The site to be covered here is chemically mixed: acidic, basic and amide groups lie among small nonpolar side chains, on helices and the adjoining loops. A binder has to pack against this surface while compensating any polar group it takes out of water. The target is a bacterial HTH arsR-type domain-containing protein, and the binder is a nanobody. All structures and outcomes are computational predictions judged at the interface, not measurements.

Target sequence: MPRQPQSPEPDEIELGAVLSALADPHRRRVVRALVHDVDASERSCTSFGLDLSKSTRSHHFKVLREAGLVRQVDRGNRSGVTLRRQDLDARFPGLLALIGDEDGD

Starting nanobody: QVQLQESGGGLVQAGGSLRLSCAVSGIDGIIDNFYWYRQAPGKQRELVAIIYLNGYTAYADSAKGRFTISRDNTKNTVYLQMDNLKPEDTAVYYCNARYGGRSYWGQGTQVTVSS

Predicted structure:
Amino acid sequence: MPRQPQSPEPDEIELGAVLSALADPHRRRVVRALVHDVDASERSCTSFGLDLSKSTRSHHFKVLREAGLVRQVDRGNRSGVTLRRQDLDARFPGLLALIGDEDGD
Amino acid sequence: QVQLQESGGGLVQAGGSLRLSCAVSGIDGIIDNFYWYRQAPGKQRELVAIIYLNGYTAYADSAKGRFTISRDNTKNTVYLQMDNLKPEDTAVYYCNARYGGRSYWGQGTQVTVSS
Repeated sequence: MPRQPQSPEPDEIELGAVLSALADPHRRRVVRALVHDVDASERSCTSFGLDLSKSTRSHHFKVLREAGLVRQVDRGNRSGVTLRRQDLDARFPGLLALIGDEDGD
Repeated sequence: QVQLQESGGGLVQAGGSLRLSCAVSGIDGIIDNFYWYRQAPGKQRELVAIIYLNGYTAYADSAKGRFTISRDNTKNTVYLQMDNLKPEDTAVYYCNARYGGRSYWGQGTQVTVSS
């Protein structure tokens, strides 16, 4: 029975995994949008303007979730995502501000 | 001993303005991040605005265009300018500050907006 980490605990979030997850510009776009949007409400995984297939989009959110950047909730016919802001601000002070301040070329 | 003191709350008519302040004492340095939260009766505490040390700010949708967060690092103080207030902004507002890997909370200040 294979075990895959669904999401790391806050003290298990690793910088290398976070940086690897953020290397992709689509994933950075998702995280940057979430950094800017401080609402506690989740956003649909389709609301980020990614021009990608469903399978490719699903892969990107899996990478973000497993790195500890987002929490994802399955709503049946759609998925919602929220930023793990408090965990990331605690673990890596300044990281989210750096991502948020990046110009979205 | 680190202490956060909010001030500037009160009763205001809809469409009015308030400026909240939160001063941090008992530290030797500069606060990393400041957050404003609010909690209406019977509701969960919600994040309203953030200001990071590098000046980056972010706001909840309900606050965008009406609220402005700012900070004065020489006084370790964060501010929330709240304009065009609405009855649904009625809540206890809390500041939160991150310093030295720890998070500190104020006791809150009541904001009440009447029509």

Numbering runs sequentially along each chain, without an antibody scheme. At the outset, the binder's Tyr35 and Tyr52 hydrogen-bond to target Asp89, and its framework Tyr37 to target Gln86. Binder Leu47 and Ile50 rest on target Val38. Each round modifies the best design so far and is compared with it.

Round 1 makes p.Asn33Val in CDR1, where the asparagine only grazes target Asp89. The modelled interface improves greatly, and the change is kept. Valine is just as peripheral, but binder Tyr35 now packs against target Gln86, binder Arg98 hydrogen-bonds to that glutamine, and binder Tyr56 reaches target His36. The benefit seems indirect, perhaps because a β-branched residue steadies the loop.

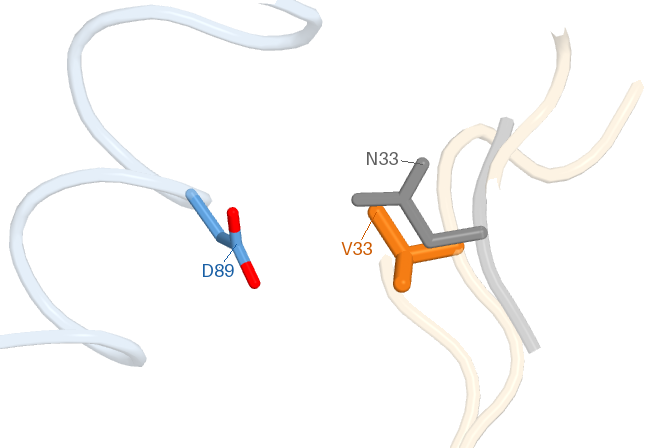
The p.Asn33Val change beside target Asp89, with the old side chain gray, the new one orange and the target blue. The close-ups each come from a single predicted structure, whose polar contacts are dashed; the text goes by what most predictions agree on, which may be fewer bonds.

Round 2 combines p.Tyr35Phe/p.Tyr52Met/p.Gly101Arg. Both tyrosines hydrogen-bond to target Asp89, Tyr52 in CDR2 also bonds to target Arg85, and Gly101 in CDR3 brushes target Ala90. The set is predicted to be very harmful, leaving no reliable docking arrangement. Losing both hydroxyls around the carboxylate is a plausible cause, though the changes cannot be separated.

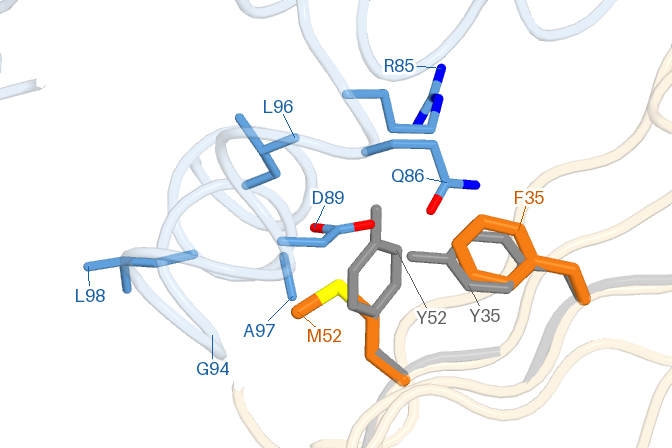
The p.Tyr35Phe/p.Tyr52Met changes overlaid on the earlier pose, with target Arg85, Gln86, Asp89 and Ala97.

Round 3 tests p.Tyr35Trp alone, at the residue that lies against target Gln86 and bonds to Asp89. The modelled interface deteriorates sharply, and the binder cannot be placed with confidence. Tryptophan is aromatic and can donate a hydrogen bond, but presumably its size and donor geometry do not suit this spot.

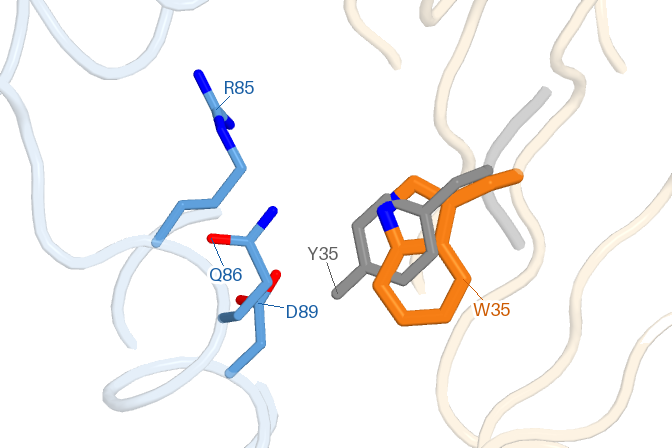
The p.Tyr35Trp change with target Arg85, Gln86 and Asp89.

Round 4 pairs p.Tyr56Phe/p.Arg98Asn. Tyr56 in CDR2 covers target Val35, His36, Ala97, Gly100 and Asp101, with a hydrogen bond to His36. Arg98 in CDR3 bonds to target Gln86 and lies across Asp89 and Ala90. The pair is predicted to be harmless but offers no gain, so it is not kept. Phenylalanine retains most of the packing, while asparagine hardly reaches the target. Neither lost hydrogen bond appears essential.

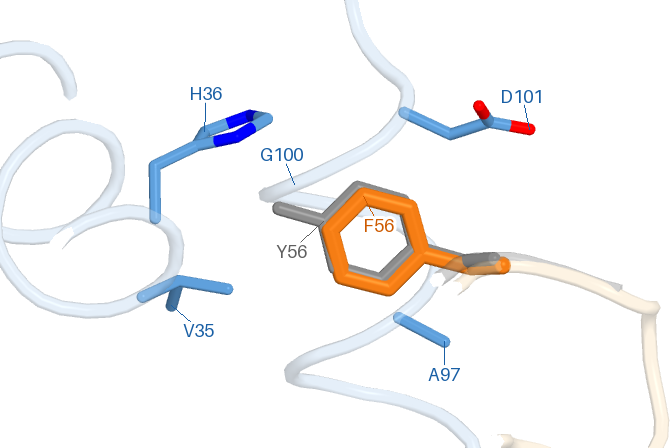
The p.Tyr56Phe change among target Val35, His36, Ala97, Gly100 and Asp101.

Round 5 brings p.Tyr35Leu/p.Tyr59Phe/p.Arg98His. Tyr35 and Arg98 both engage target Gln86 and Asp89, while Tyr59 in CDR2 skims target His36 and Val38. The modelled interface deteriorates severely, with no dependable pose. Leucine cannot supply the bond to Asp89, which may matter most, given that Arg98 has already proved replaceable.

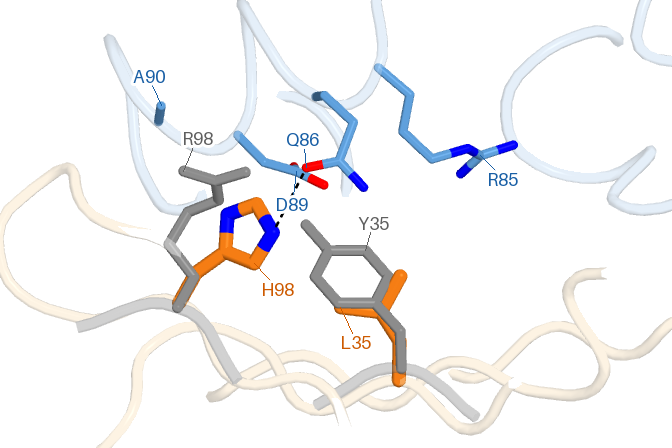
The p.Tyr35Leu/p.Arg98His changes near target Arg85, Gln86, Asp89 and Ala90.

Round 6 tries p.Tyr52Glu/p.Ala58Leu, both in CDR2. Besides its hydrogen bonds, Tyr52 packs against target Asp89 and Ala97; Ala58 only just reaches target Val35, His36 and Val38. This is predicted to be strongly harmful, and no convincing complex forms. Glutamate would remove the ring and put negative charge beside Asp89, making it the likelier culprit.

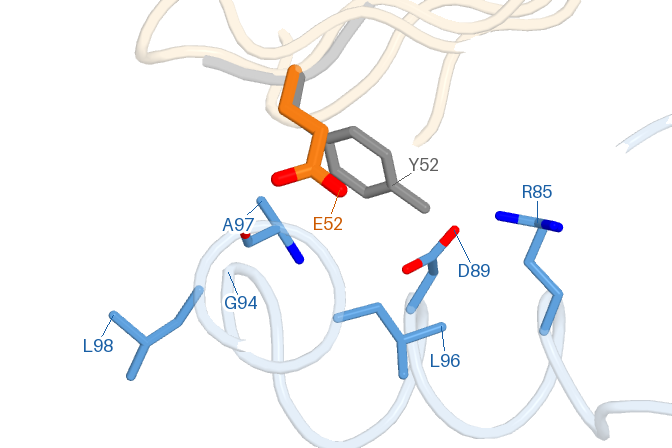
The p.Tyr52Glu change superposed on the earlier pose, with target Arg85, Asp89 and Ala97.

Round 7 joins p.Tyr56Phe/p.Ala58Leu, replacing the tyrosine bonded to target His36 and the alanine at the edge of target Val35, His36 and Val38. The modelled interface improves, and both changes go forward. Leu58 packs against all of those residues, and Phe56 stays on target His36, Ala97, Gly100 and Asp101. Binder Ile50 loses target Val38, and binder Tyr52 its bond to target Arg85. Better filling of a largely nonpolar patch probably outweighs these losses, although neither change is tested alone.

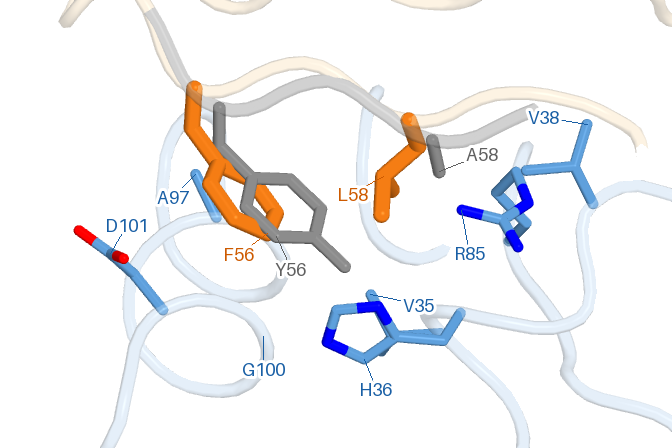
The p.Tyr56Phe/p.Ala58Leu changes with target Val35, His36, Val38, Ala97 and Gly100.

Round 8 introduces p.Tyr35Ile/p.Tyr52Phe/p.Gly101Asn, at the tyrosines bonded to target Asp89 and the glycine near target Ala90. The predicted effect is very harmful, with the binder's placement left uncertain. A ring survives at position 52, but both hydroxyls are gone, which again suggests that the aspartate needs polar partners.

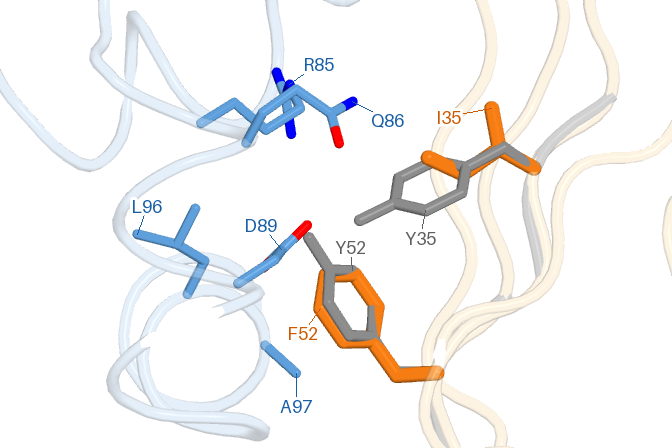
The p.Tyr35Ile/p.Tyr52Phe changes laid over the earlier pose, with target Arg85, Gln86, Asp89 and Ala97.

Round 9 makes p.Phe56Leu/p.Gly100Asn/p.Ser103Glu. Phe56 lies on target His36, Ala97, Gly100 and Asp101, whereas the binder's Gly100 and Ser103, in CDR3, have no persistent contact. The combination is predicted to be helpful and becomes the best design so far. Leu56 keeps only target Ala97 and Gly100, Asn100 stays clear of the target, and Glu103 grazes target Gln86. Binder Tyr52 regains its bond to target Arg85. Position 56 evidently need not be aromatic, but the contacts do not reveal which change brings the gain.

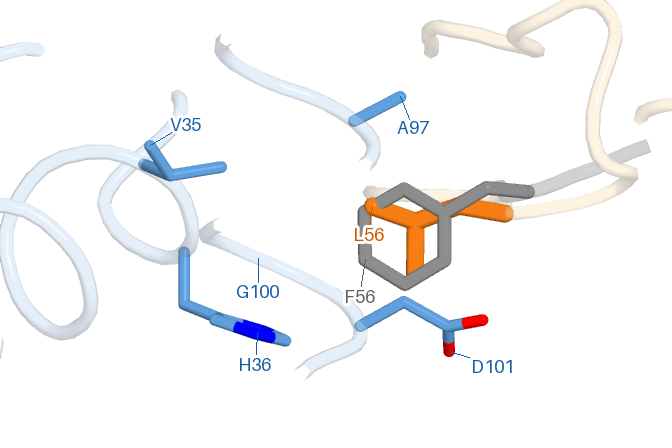
The p.Phe56Leu change with target Val35, His36, Ala97, Gly100 and Asp101.

Round 10 tests p.Asp32Glu/p.Arg98Tyr. Asp32 in CDR1 rests on target Pro93, and Arg98 spans target Gln86, Asp89 and Ala90. The modelled interface neither improves nor deteriorates appreciably, and the pair is set aside. Glu32 extends to target Gly94, and Tyr98 packs on Gln86 and Ala90 without the hydrogen bond. Small gains and losses elsewhere seem to cancel.

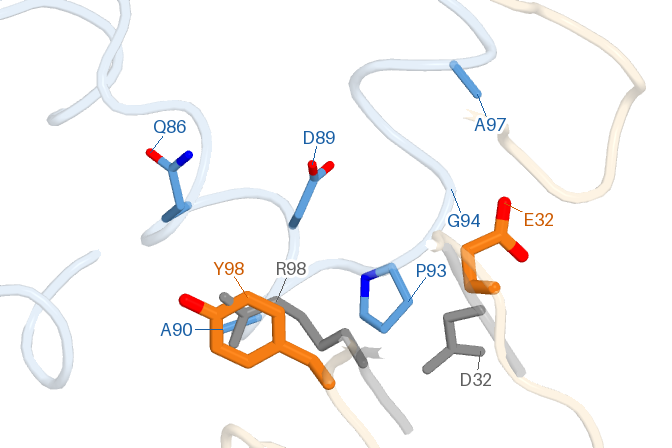
The p.Asp32Glu/p.Arg98Tyr changes near target Gln86, Asp89, Ala90, Pro93 and Gly94.

Round 11 applies p.Asp32Tyr/p.Tyr35His, where the aspartate touches target Pro93 and the tyrosine now bonds to both target Gln86 and Asp89. The modelled interface deteriorates drastically and yields no trustworthy pose. Histidine can form hydrogen bonds but may be too short to reach these partners; the added bulk at position 32 could also contribute.

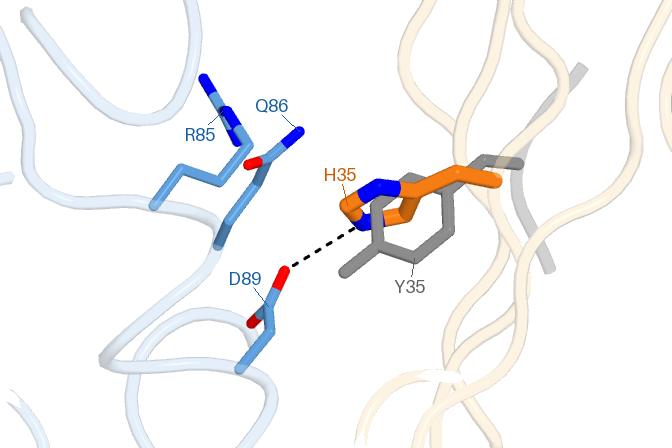
The p.Tyr35His change beside target Arg85, Gln86 and Asp89.

Round 12 uses p.Leu56Ala/p.Arg98Ser, altering the leucine on target Ala97 and Gly100 and the arginine on target Gln86, Asp89 and Ala90. It is predicted to be highly harmful. Ala56 loses steady contact, Ser98 merely brushes Ala90, and binder Tyr52 lets go of target Arg85. A new bond from binder Asn96 to target Gln86 does not compensate. Since a short residue at 98 was tolerated in round 4, the lost leucine packing is the stronger suspect.

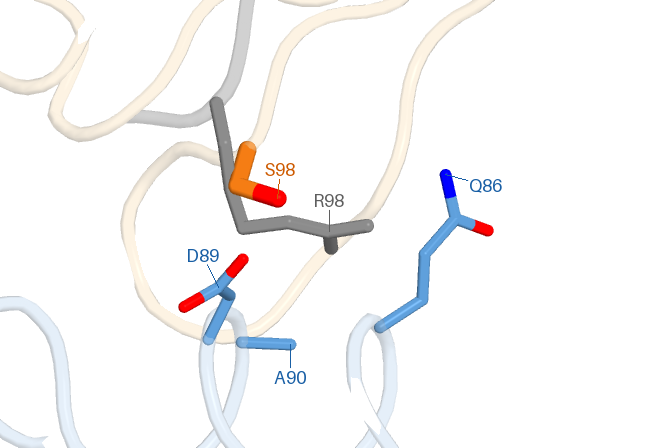
The p.Arg98Ser change with target Gln86, Asp89 and Ala90.

Round 13 makes only p.Tyr52Asn, at the residue that bonds to target Arg85 and Asp89 and packs on Ala97. The modelled interface deteriorates so far that no pose is credible. This loss belongs to position 52 alone. Polarity is apparently insufficient without the ring's reach and packing surface.

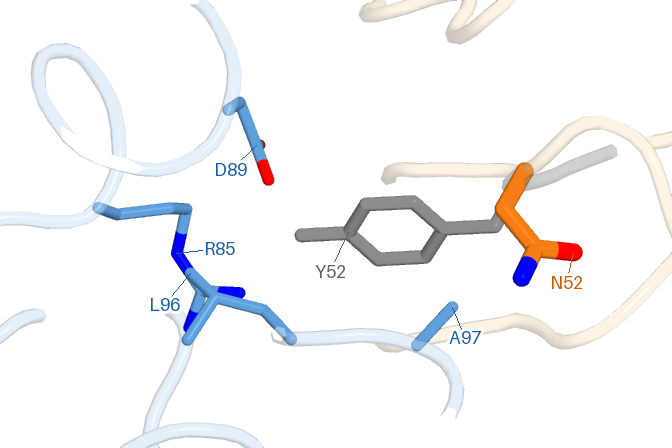
The p.Tyr52Asn change placed on the earlier pose, with target Arg85, Asp89, Leu96 and Ala97.

Round 14 couples p.Tyr52Val/p.Asn54Arg, changing that same tyrosine and a CDR2 asparagine that hydrogen-bonds to the backbone of target Ala97. The result is predicted to be very harmful, without a settled binding mode. Valine offers neither reach nor a hydroxyl, which could account for the loss whatever the arginine does.

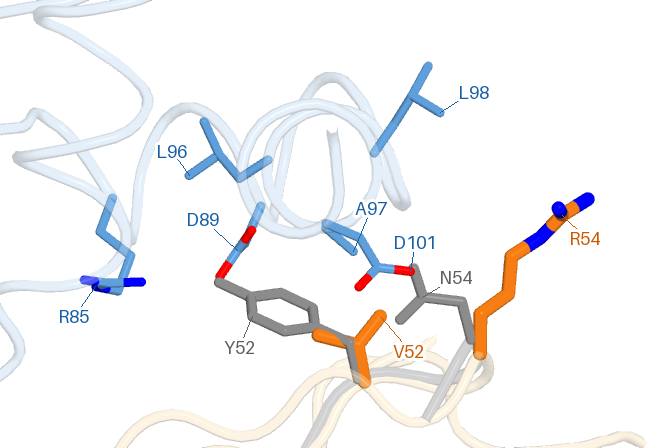
The p.Tyr52Val/p.Asn54Arg changes overlaid on the earlier pose, with target Arg85, Asp89, Ala97 and Asp101.

Round 15 examines p.Val33Thr, where the valine lightly touches target Asp89. It is predicted to be harmless, with no advantage, and valine stays. Threonine makes no lasting target contact. Its similar outline supports the idea that shape matters more than hydrophobicity here.

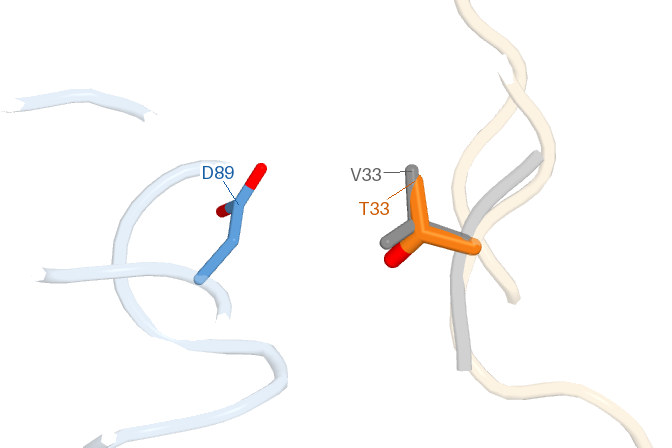
The p.Val33Thr change next to target Asp89.

Round 16 makes p.Glu103Leu, at a CDR3 residue with only a glancing contact to target Gln86. The modelled interface deteriorates substantially. Leucine touches Gln86 just as lightly, and binder Arg98 even gains a bond to that residue's backbone, so the contacts do not explain the result. The glutamate may act through charge or loop conformation.

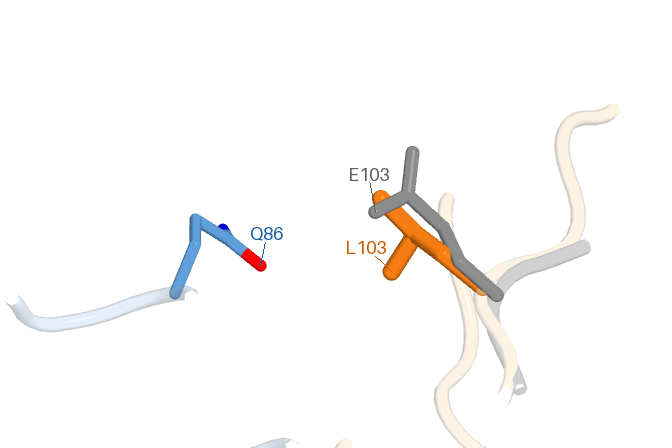
The p.Glu103Leu change near target Gln86.

Round 17 combines p.Tyr35Ile/p.Tyr52His/p.Gly101Asp, involving the tyrosines bonded around target Arg85, Gln86 and Asp89 and the glycine beside target Ala90. The changes are predicted to be severely harmful, and the docking becomes unreliable. Disruption of the tyrosine network is the likely reason. Binder Gly101 has only been changed alongside both tyrosines, so its own tolerance is unknown.

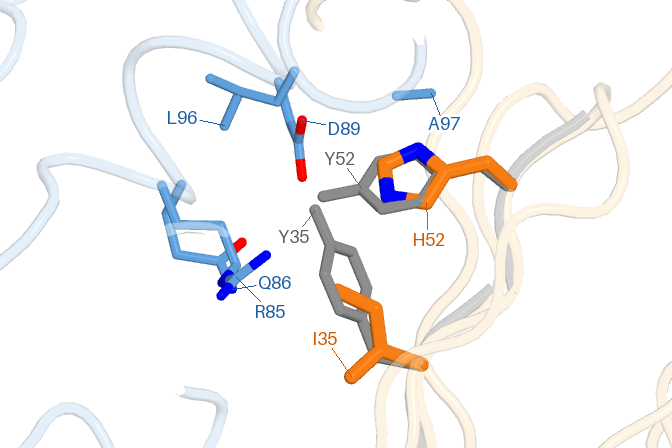
The p.Tyr35Ile/p.Tyr52His changes superposed on the earlier pose, with target Arg85, Gln86, Asp89 and Ala97.

Round 18 pairs p.Asn54Arg/p.Arg98Tyr, exchanging the residues that hydrogen-bond to the target's Ala97 backbone and to its Gln86. The pair is predicted to be harmless, no better than before, and is not adopted. Arg54 packs on target Ala97 and Leu98 and forms a salt bridge with target Asp101, while Tyr98 lies on Gln86 and Ala90. The salt bridge may simply offset the bonds given up. Tolerance of Arg54 here further implicates the valine in round 14.

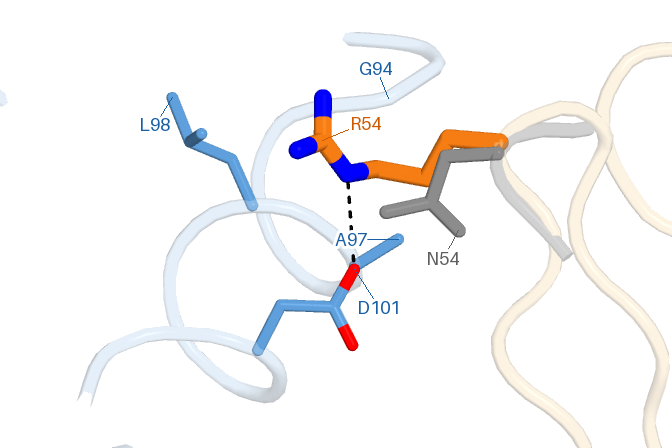
The p.Asn54Arg change with target Gly94, Ala97, Leu98 and Asp101.

The best design overall comes from round 9 and carries p.Asn33Val/p.Tyr56Leu/p.Ala58Leu/p.Gly100Asn/p.Ser103Glu. Its interface is confidently modelled and greatly improved over the start.

Final nanobody: QVQLQESGGGLVQAGGSLRLSCAVSGIDGIIDVFYWYRQAPGKQRELVAIIYLNGLTLYADSAKGRFTISRDNTKNTVYLQMDNLKPEDTAVYYCNARYNGREYWGQGTQVTVSS

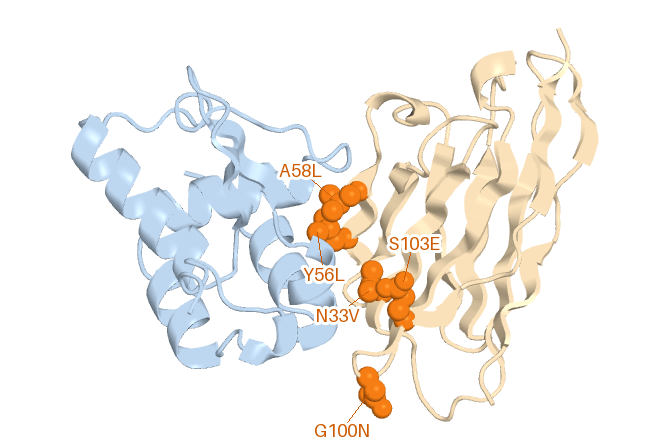
The whole final complex, with the target pale blue, the binder pale orange and side chains that differ from the start as orange spheres.

Above all, the predictions favor tyrosines at binder positions 35 and 52, with hydroxyls reaching target Asp89 and its helical neighbours Gln86 and Arg85, and rings providing the packing. Every variant that replaces either loses its pose, although only p.Tyr35Trp and p.Tyr52Asn are tested singly. Binder Tyr37 adds a bond to Gln86, and binder Leu47 and Asp61 meet the target loop at Val38 and Asp39, but these positions remain untested.

Around that polar core, the models favor substantial nonpolar side chains: leucine at binder 56 against target Ala97 and Gly100, and leucine at 58 against target Val35 and His36. They also prefer valine or threonine at binder 33 and glutamate over leucine at 103, despite little direct contact. Binder 32, 54 and 98 accept some substitutions without net gain. The things to avoid are replacing either central tyrosine, even with another aromatic residue, shrinking 56 and 98 together, and assuming that an extra salt bridge or hydrogen bond means a better interface.